Shaping a nanobody interface against ribonuclease VapC

A protein surface that mixes greasy and charged groups poses a chemical problem: a binder must cover the nonpolar atoms without stripping water from charges it cannot pair. The ribonuclease VapC from an Armatimonadota bacterium presents such a site, a mostly helical face where leucine, alanine, methionine and phenylalanine lie among lysines and glutamates. All structures and binding effects described here are computed predictions, not measurements.

The target sequence is: MSQNEFILDSYAMLVFLQKEPGYGRVEALLKRAMSGEVKLHISAINMAEVQYYVIRRGRDAAKILAALEALPFRVESADSYIPAAVELKAKYGIPLPDCFAAAVAQDLKCPLVTGDREFRKLGEAVTVEWLR

The starting nanobody is: QVQLVESGGGLVRPGGSLRLSCAASGSTSNLLIMGWYRQAPGKQRELVARINSYGRAGYADSVKGRFTISRDNAKNAVYLQMNSLKPEDTAVYYCNALPLEGSLFDYWGQGTQVTVSS

Co-folded model of the target and the binder:
């Protein structure tokens, strides 16, 4: 059931949190995951990026961080993906956090949901569902 | 749109107990967080306890060990069991819910008064 699993990166999460163009797709995926219809993954590295953004934003940070913990994600450990992420970095030159998202998507063989143009450099190495 | 209605407030003597209830109605299929805040006269509203849809709870330091939050997802209700009440627990208690939405907009109840005095 490959259409039932998706990887989100920090771009997708920030689009949702800020209600930017594309947020409706992320919201729909989150609702389906809440009901058990789909399974959502995010690399721990990308979750850290989202949490950093929320902390830097300041006001309401504790409430928003609690909401992030409540979201129905499988948070994928960074340790097991280091070799794959480093190889992607060496081959394609995209930012290292993006390489962790891509490594998870390759391993799980499911689409990466993002609007971050850096992922175009990967070509067919990762299936991307573009938010824009 | 979520509507929240609190109940269970009242007057109780120090050392006593109360149980607050809050029922959510409207668009309640995706409530991420439910919780309780309180506001005493002349003070800022403060978090008392919150609980996510998986049952993970968090508490203000001032109430740890005395208050217990719980949640019934089937009824879209949240409860606050308040034991060993002290005069400083006197406040209006507000129910809060955070549904899954962009911008993570939350909803508030009208509040229920809790008074702890001799």
């Amino acid at each position: 059931m490959s259409q039932n699993e998706f990887i989100l990166d920090s771009y997708a999460m920030l689009v949702f949190l800020q209600k930017e163009p594309g947020y409706g797709r992320v919201e729909a995926l989150l609702k389906r995951a809440m009901s058990g219809e789909v399974k959502l993954h995010i690399s721990a590295i990308n979750m850290a990026e989202v949490q950093y953004y929320v902390i830097r934003r300041g006001r309401d940070a504790a409430k928003i961080l609690a909401a992030l913990e409540a979201l129905p994600f499988r948070v994928e450990s960074a340790d097991s993906y280091i070799p794959a992420a480093v190889e992607l970095k060496a081959k394609y030159g995209i930012p290292l956090p993006d390489c962790f998202a891509a490594a998870v998507a390759q391993d799980l063989k499911c689409p990466l949901v993002t609007g971050d143009r850096e992922f175009r450099k990967l070509g067919e190495a990762v299936t991307v569902e573009w938010l824009r | 749109q979520v509507q929240l209605v609190e109940s269970g407030g009242g007057l109780v003597r120090p050392g006593g107990s109360l149980r607050l209830s809050c029922a959510a109605s409207g668009s309640t299929s995706n409530l991420l967080i439910m919780g309780w805040y309180r506001q005493a006269p002349g003070k800022q509203r403060e978090l008392v306890a919150r609980i996510n849809s998986y049952g993970r709870a968090g508490y203000a330091d001032s109430v740890k060990g005395r208050f217990t939050i719980s949640r019934d997802n089937a009824k879209n209700a949240v409860y606050l069991q308040m034991n060993s009440l002290k005069p400083e627990d006197t406040a209006v208690y507000y129910c809060n819910a955070l549904p899954l939405e962009g911008s993570l907009f939350d909803y508030w109840g009208q509040g229920t008064q809790v008074t702890v005095s001799s």

Numbering runs sequentially along each chain and follows no antibody scheme. All three binding loops of the nanobody reach the target, with L32 and I33 in CDR1, R50, N52 and R56 in CDR2, and L100, L104 and D106 in CDR3. Each candidate is made from, and compared with, the parent sequence, meaning the best design so far.

The first candidate is L32F/L100I. Binder L32 rests against target M34, A70 and L71, and binder L100 against target F16, L30 and K31. Predicted affinity falls sharply, and the nanobody has no reliable placement on the target. The phenyl ring may be too bulky, or isoleucine's branch may sit awkwardly in this setting; the pair cannot tell us which.

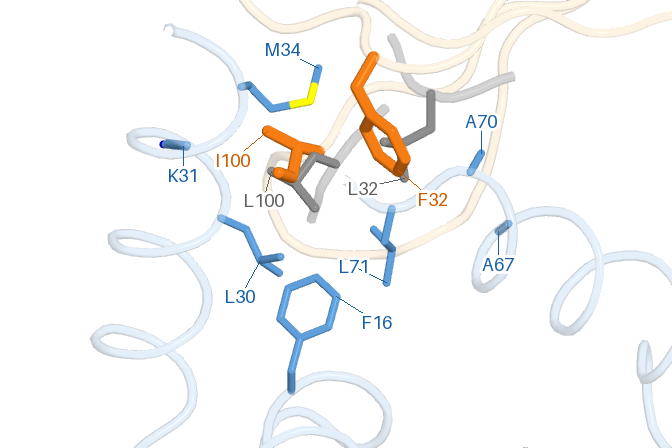
L32F/L100I near target F16, L30, M34 and L71, with old side chains gray, new ones orange and target residues blue. Here and below, any dashes link polar atoms that lie close in one sampled model; the text counts only contacts that most of the models share.

In N30F/L100W, two binder positions become aromatic. N30, in CDR1, only grazes target K31 and M34, while L100 sits on the patch around target L30. Predicted affinity is lower. The new contacts are uncertain, but both mutations add nonpolar surface, which suggests that extra grease does not help unless its shape fits.

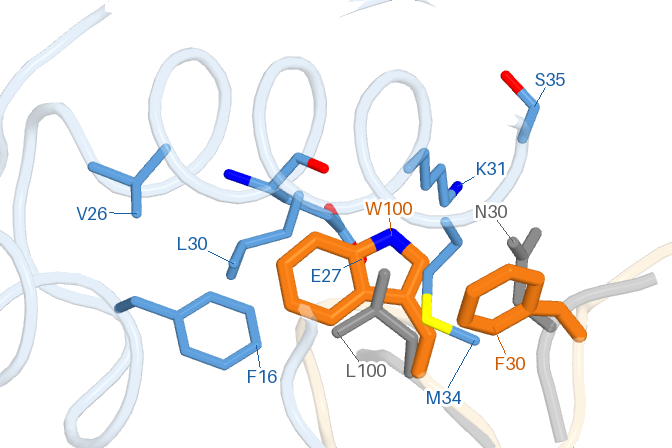
N30F/L100W laid onto the parent pose, with target F16, L30, K31 and M34.

E101K reverses the charge of a CDR3 residue that lightly brushes target F16 and E27. Predicted affinity falls. Lysine might seem a natural partner for E27, yet no dependable bound structure emerges. One possibility is that target lysines such as K19 and K31 make this neighborhood unfriendly to another positive charge.

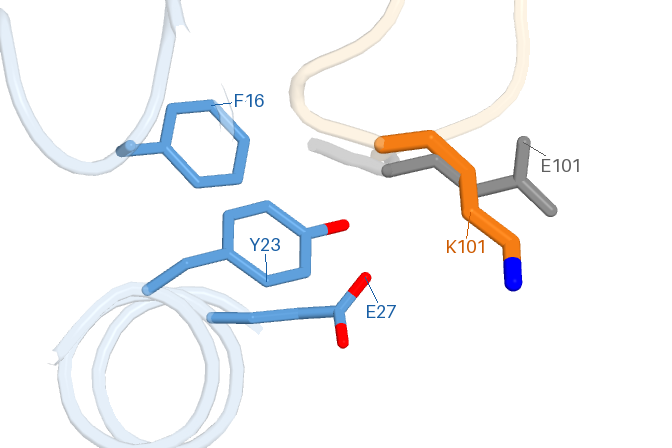
E101K beside target F16, Y23 and E27.

Next, L98T/L100S gives CDR3 two small hydroxyl side chains. Binder L98 just reaches target A67, whereas binder L100 lies against target F16, L30 and K31. The result is lower predicted affinity, with the binding geometry unresolved. Serine would cover much less of that patch than leucine, a plausible cost, although the threonine may also contribute.

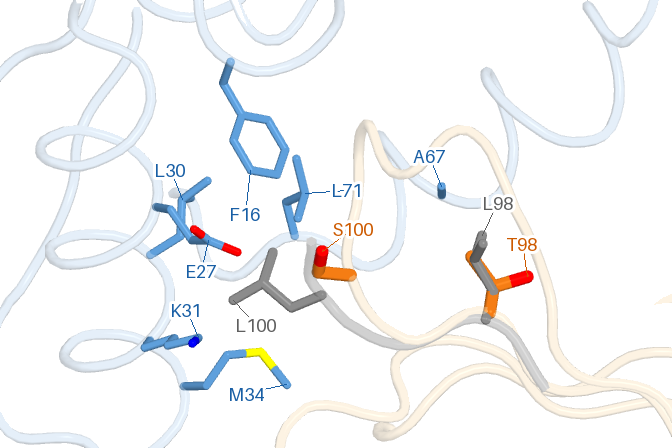
L98T/L100S overlaid on the parent pose, near target F16, L30, K31 and A67.

L32T/N52G shrinks two binder residues that share target A70, with L32 also meeting target M34 and L71. Predicted affinity falls, and the model settles on no clear arrangement. Threonine has less reach than leucine and glycine has no side chain, so the pair probably leaves the surface around A70 poorly covered.

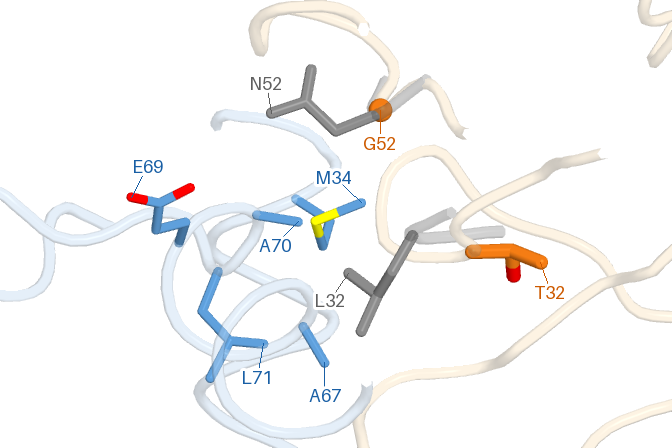
L32T/N52G on the parent pose, with target M34, A70 and L71.

L32H/Y54E changes that same leucine along with Y54 in CDR2, which skims target A70 and P72. Here predicted affinity is much lower. No new contacts can be assigned with confidence, but a polar ring and a carboxylate would both face largely nonpolar surface, where they would likely give up water for little return.

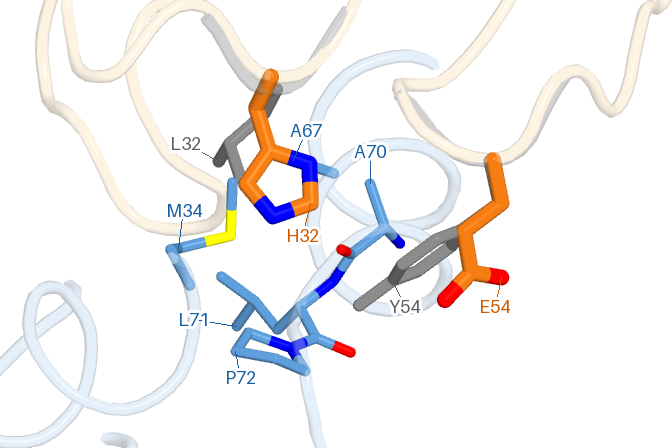
L32H/Y54E laid onto the parent pose, beside target M34, A70, L71 and P72.

R50H/L100H puts histidine in place of binder R50, which leans on target A66, and binder L100, which covers target F16, L30 and K31. Predicted affinity falls steeply, leaving no trustworthy complex to inspect. A flat, polar imidazole may reproduce neither the reach of arginine nor the hydrocarbon surface of leucine.

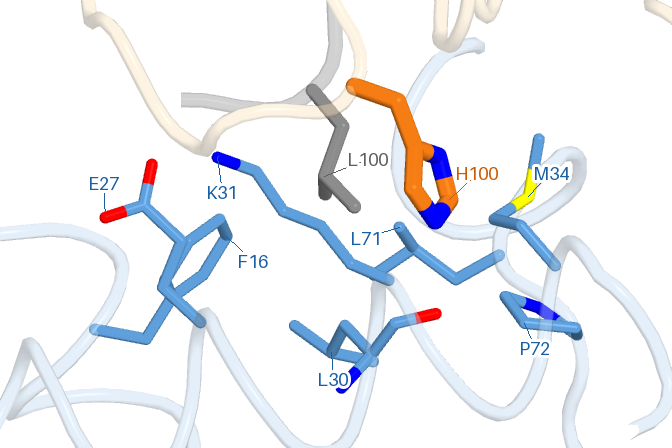
L100H overlaid on the parent pose, among target F16, L30, K31 and M34.

With L32N/L100Y, the candidate alters both the leucine over target M34, A70 and L71 and the one over target F16, L30 and K31. Its predicted affinity is lower, and its position on the target is uncertain. An amide and a phenolic hydroxyl both need hydrogen-bond partners if buried, and these patches probably offer few.

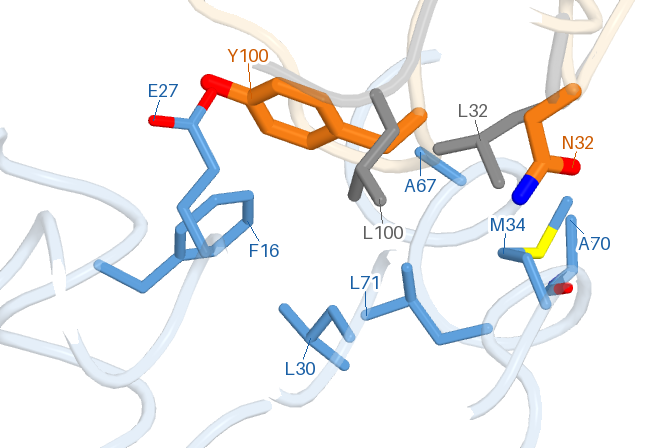
L32N/L100Y on the parent pose, with target F16, L30, M34, A70 and L71.

N30M/Y54W enlarges two residues at the rim. Binder N30 has only glancing contact with target K31 and M34, as binder Y54 does with target A70 and P72. Predicted affinity falls. No reliable structure results, and the faint original contacts do not explain the loss.

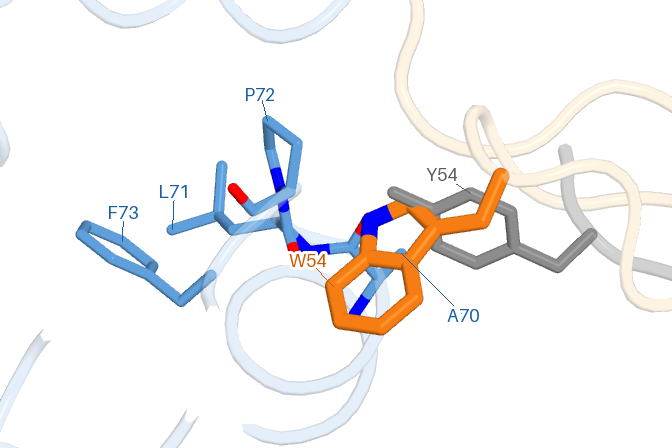
Y54W near target A70, L71, P72 and F73.

N52K/L100E introduces two charges, one where binder N52 meets target A70 and one where binder L100 meets target F16, L30 and K31. Predicted affinity is far lower, with no well-defined binding mode. Glutamate could in principle pair with K31, but burying a carboxylate against phenylalanine and leucine is likely to cost more than that returns.

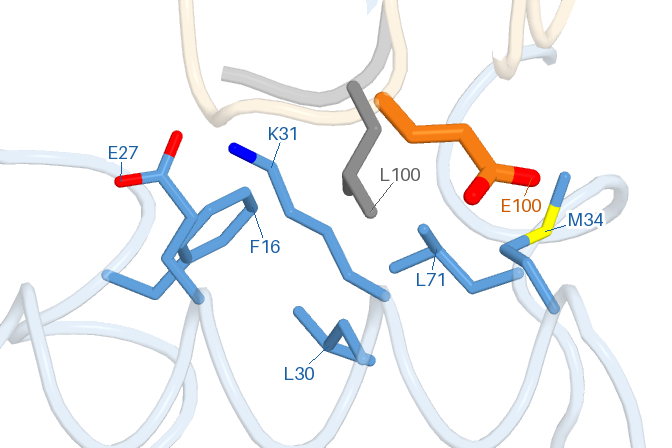
L100E laid onto the parent pose, with target F16, E27, L30 and K31.

In I33V/D106Q, binder I33 starts against target A66 and A70, and binder D106 forms a salt bridge with target K63. The pair lowers predicted affinity. Although the new interface cannot be read reliably, valine is one carbon smaller and neutral glutamine cannot form a salt bridge, so either loss could be responsible.

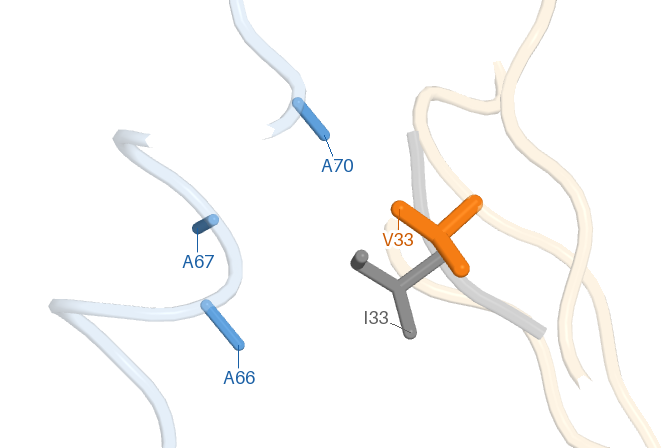
I33V beside target A66, A67 and A70.

L98P/G102N changes two lightly engaged CDR3 residues, L98 near target A67 and G102 near target F16 and E27. Predicted affinity falls a long way, and no convincing complex appears. The cause may lie in the backbone: proline restricts rotation and removes an amide hydrogen, while replacing glycine can hinder a tight turn.

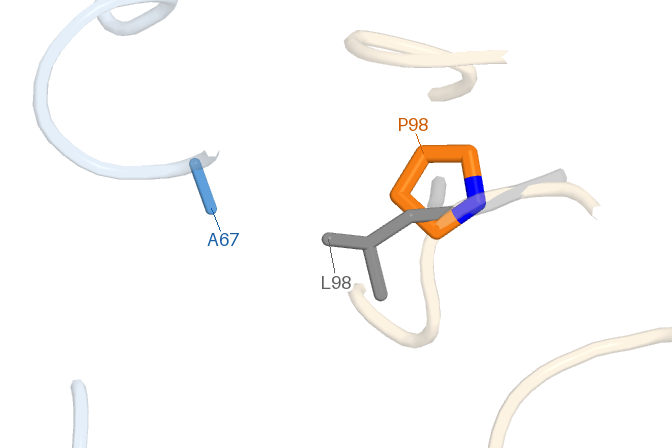
L98P overlaid on the parent pose, next to target A67.

N52K now appears alone, replacing the binder asparagine that rests on target A70. Predicted affinity is lower. The placement is again uncertain, but a long, charged side chain probably fits poorly against alanine. Since N52K/L100E loses more, the glutamate at position 100 appears to carry a penalty of its own.

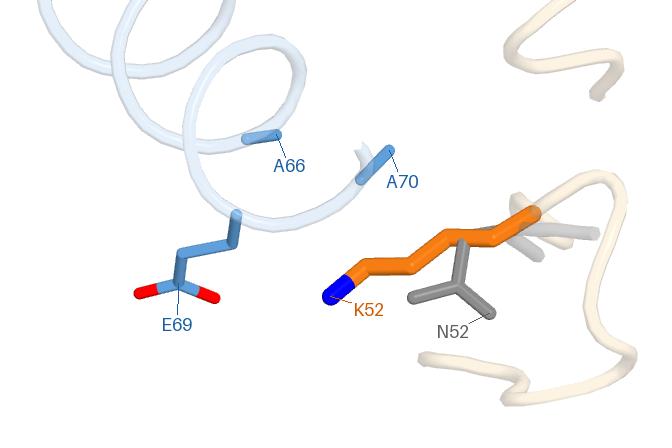
N52K with target A66, E69 and A70.

N52S/L100A shortens binder N52, at target A70, and binder L100, at target F16, L30 and K31. Predicted affinity falls, without a dependable picture of the new contacts. Alanine remains nonpolar but may be too short to reach the patch, though its effect cannot be separated from that of serine.

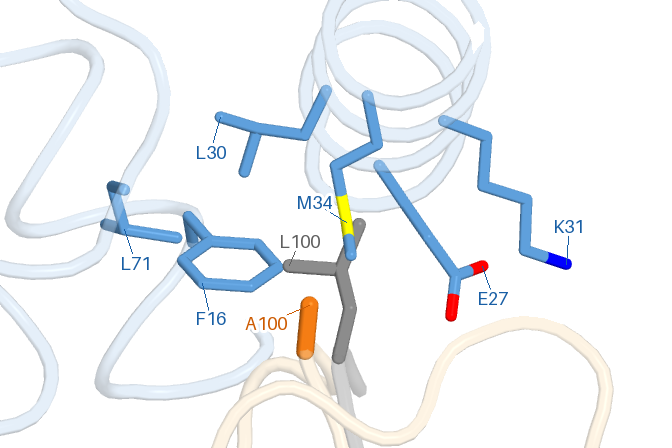
L100A among target F16, L30, K31 and M34.

S53Q lengthens a CDR2 residue that only brushes target M34. Predicted affinity rises sharply, and this candidate becomes the parent sequence. Binder Q53 makes a hydrogen bond to the backbone of target A70, probably because glutamine spans a distance serine cannot. Even an alanine offers a polar partner through its main chain.

Contacts also shift elsewhere. Binder L98 settles against target K63, and binder S103 hydrogen-bonds to the backbone of target F16 and touches target L17, while binder L32 loses its packing with target A70. The gain belongs to one mutation, but may partly reflect this wider reseating.

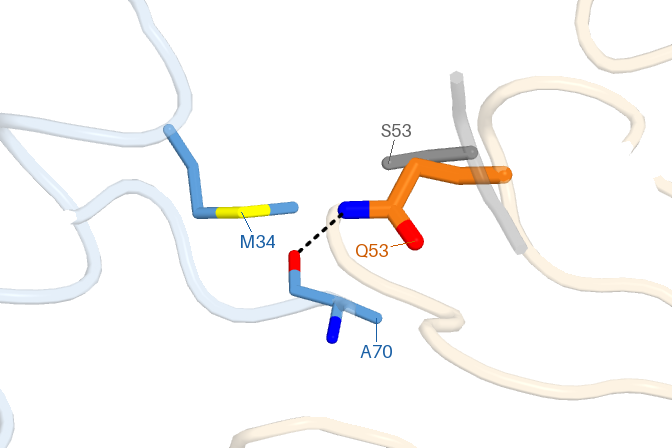
S53Q beside target M34 and A70.

L100I/S103G is made with Q53 in place. In this parent, binder L100 lies against target L30 and K31, while binder S103 bonds to the target F16 backbone and contacts target L17 and K19. Predicted affinity is higher, so both mutations carry forward.

Binder I100 now meets target L30, M34 and L71, and binder G103 only skims target F16, L17, K19 and Y23. Binder N30 gains contact with target K31, and binder L32 regains target A70. Isoleucine may suit this nonpolar cluster while glycine lets the loop relax, together outweighing the lost hydrogen bond. L100I also appears in the unfavorable L32F/L100I, so that loss may stem from phenylalanine or from the different background.

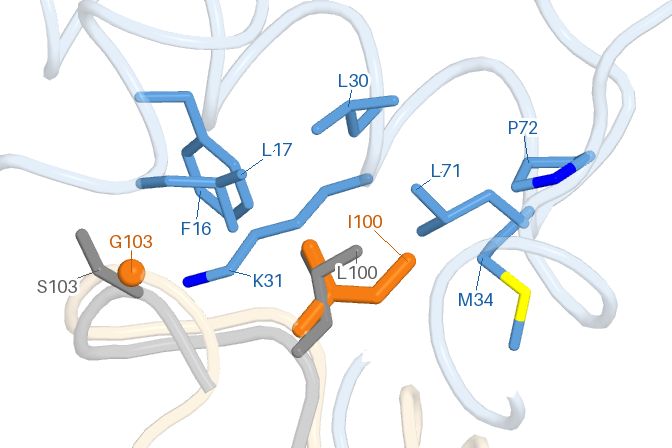
L100I/S103G with target F16, L17, L30, M34 and L71.

L98F/I100P replaces binder L98, now against target K63 and A67, and binder I100, against target L30, M34 and L71. Predicted affinity is much lower, and the nanobody cannot be placed with confidence. Proline may bend CDR3 away from the patch, and phenylalanine may crowd the helix it faces.

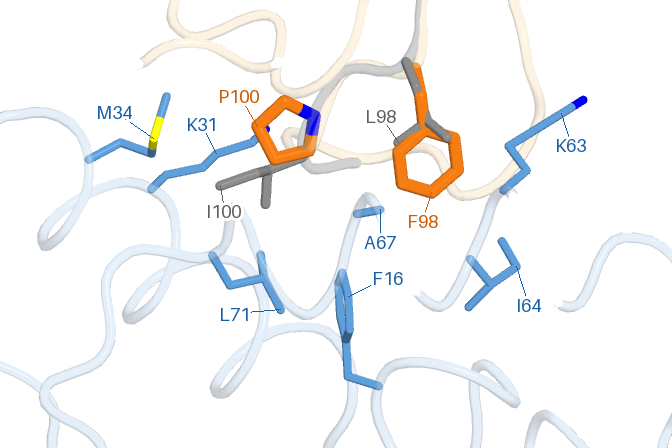
L98F/I100P laid onto the parent pose, with target M34, K63, A67 and L71.

P99A/E101D changes binder P99, which has no persistent target contact, and binder E101, which grazes target E27 and K31. Predicted affinity rises, and both mutations join the parent sequence. A99 still makes no steady contact, and D101 only brushes target E27.

The gains lie elsewhere: binder Y54 meets target A70, binder I100 reaches target E27, and the backbone of binder G102 hydrogen-bonds to target K19. Meanwhile binder L98 and L104 lose packing with target A67 and I64, respectively. A change in loop shape is a reasonable inference, though neither mutation can take the credit alone.

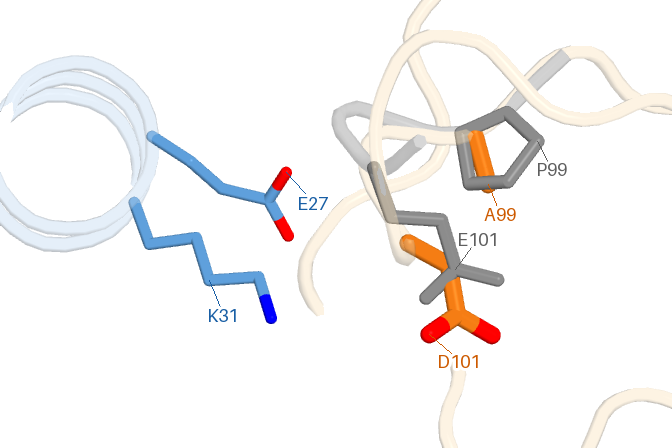
P99A/E101D near target E27 and K31.

The best design overall carries S53Q/P99A/L100I/E101D/S103G. Its predicted affinity is far higher than that of the starting nanobody, and its interface is modelled with confidence.

Its sequence is: QVQLVESGGGLVRPGGSLRLSCAASGSTSNLLIMGWYRQAPGKQRELVARINQYGRAGYADSVKGRFTISRDNAKNAVYLQMNSLKPEDTAVYYCNALAIDGGLFDYWGQGTQVTVSS

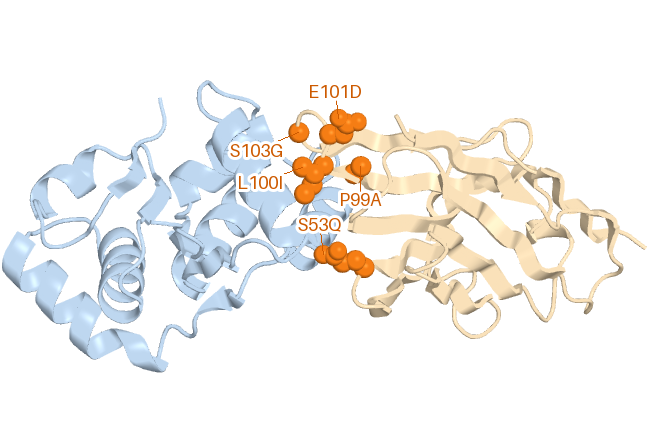
The whole final complex, with the target pale blue, the binder pale orange and side chains that differ from the start as orange spheres.

For this target, the predictions favor a core of medium-sized aliphatic side chains. Binder L32 covers target M34, A70 and L71, while binder I100 covers target F16, L30 and M34 and reaches target E27 and K31. Binder I33, L98 and L104 extend the packing over target A66, K63, A67 and F16. Candidates with aromatic or polar residues at binder position 32, or aromatic, polar, very small or proline residues at 100, all lose predicted affinity, although each carries a second mutation.

Around that core, the predictions favor polar groups with specific partners. The clearest case is glutamine at binder position 53, reaching the backbone of target A70. Binder R56 and D106 keep salt bridges with target E69 and K63, and glycines at binder positions 102 and 103 present backbone to target E27, with G102 also bonding to target K19. The models disfavor lysine at binder positions 52 and 101, and both candidates that add proline to CDR3 fare much worse. What they favor is a snug aliphatic center, paired charges around it, and a CDR3 whose backbone can lie close against the target.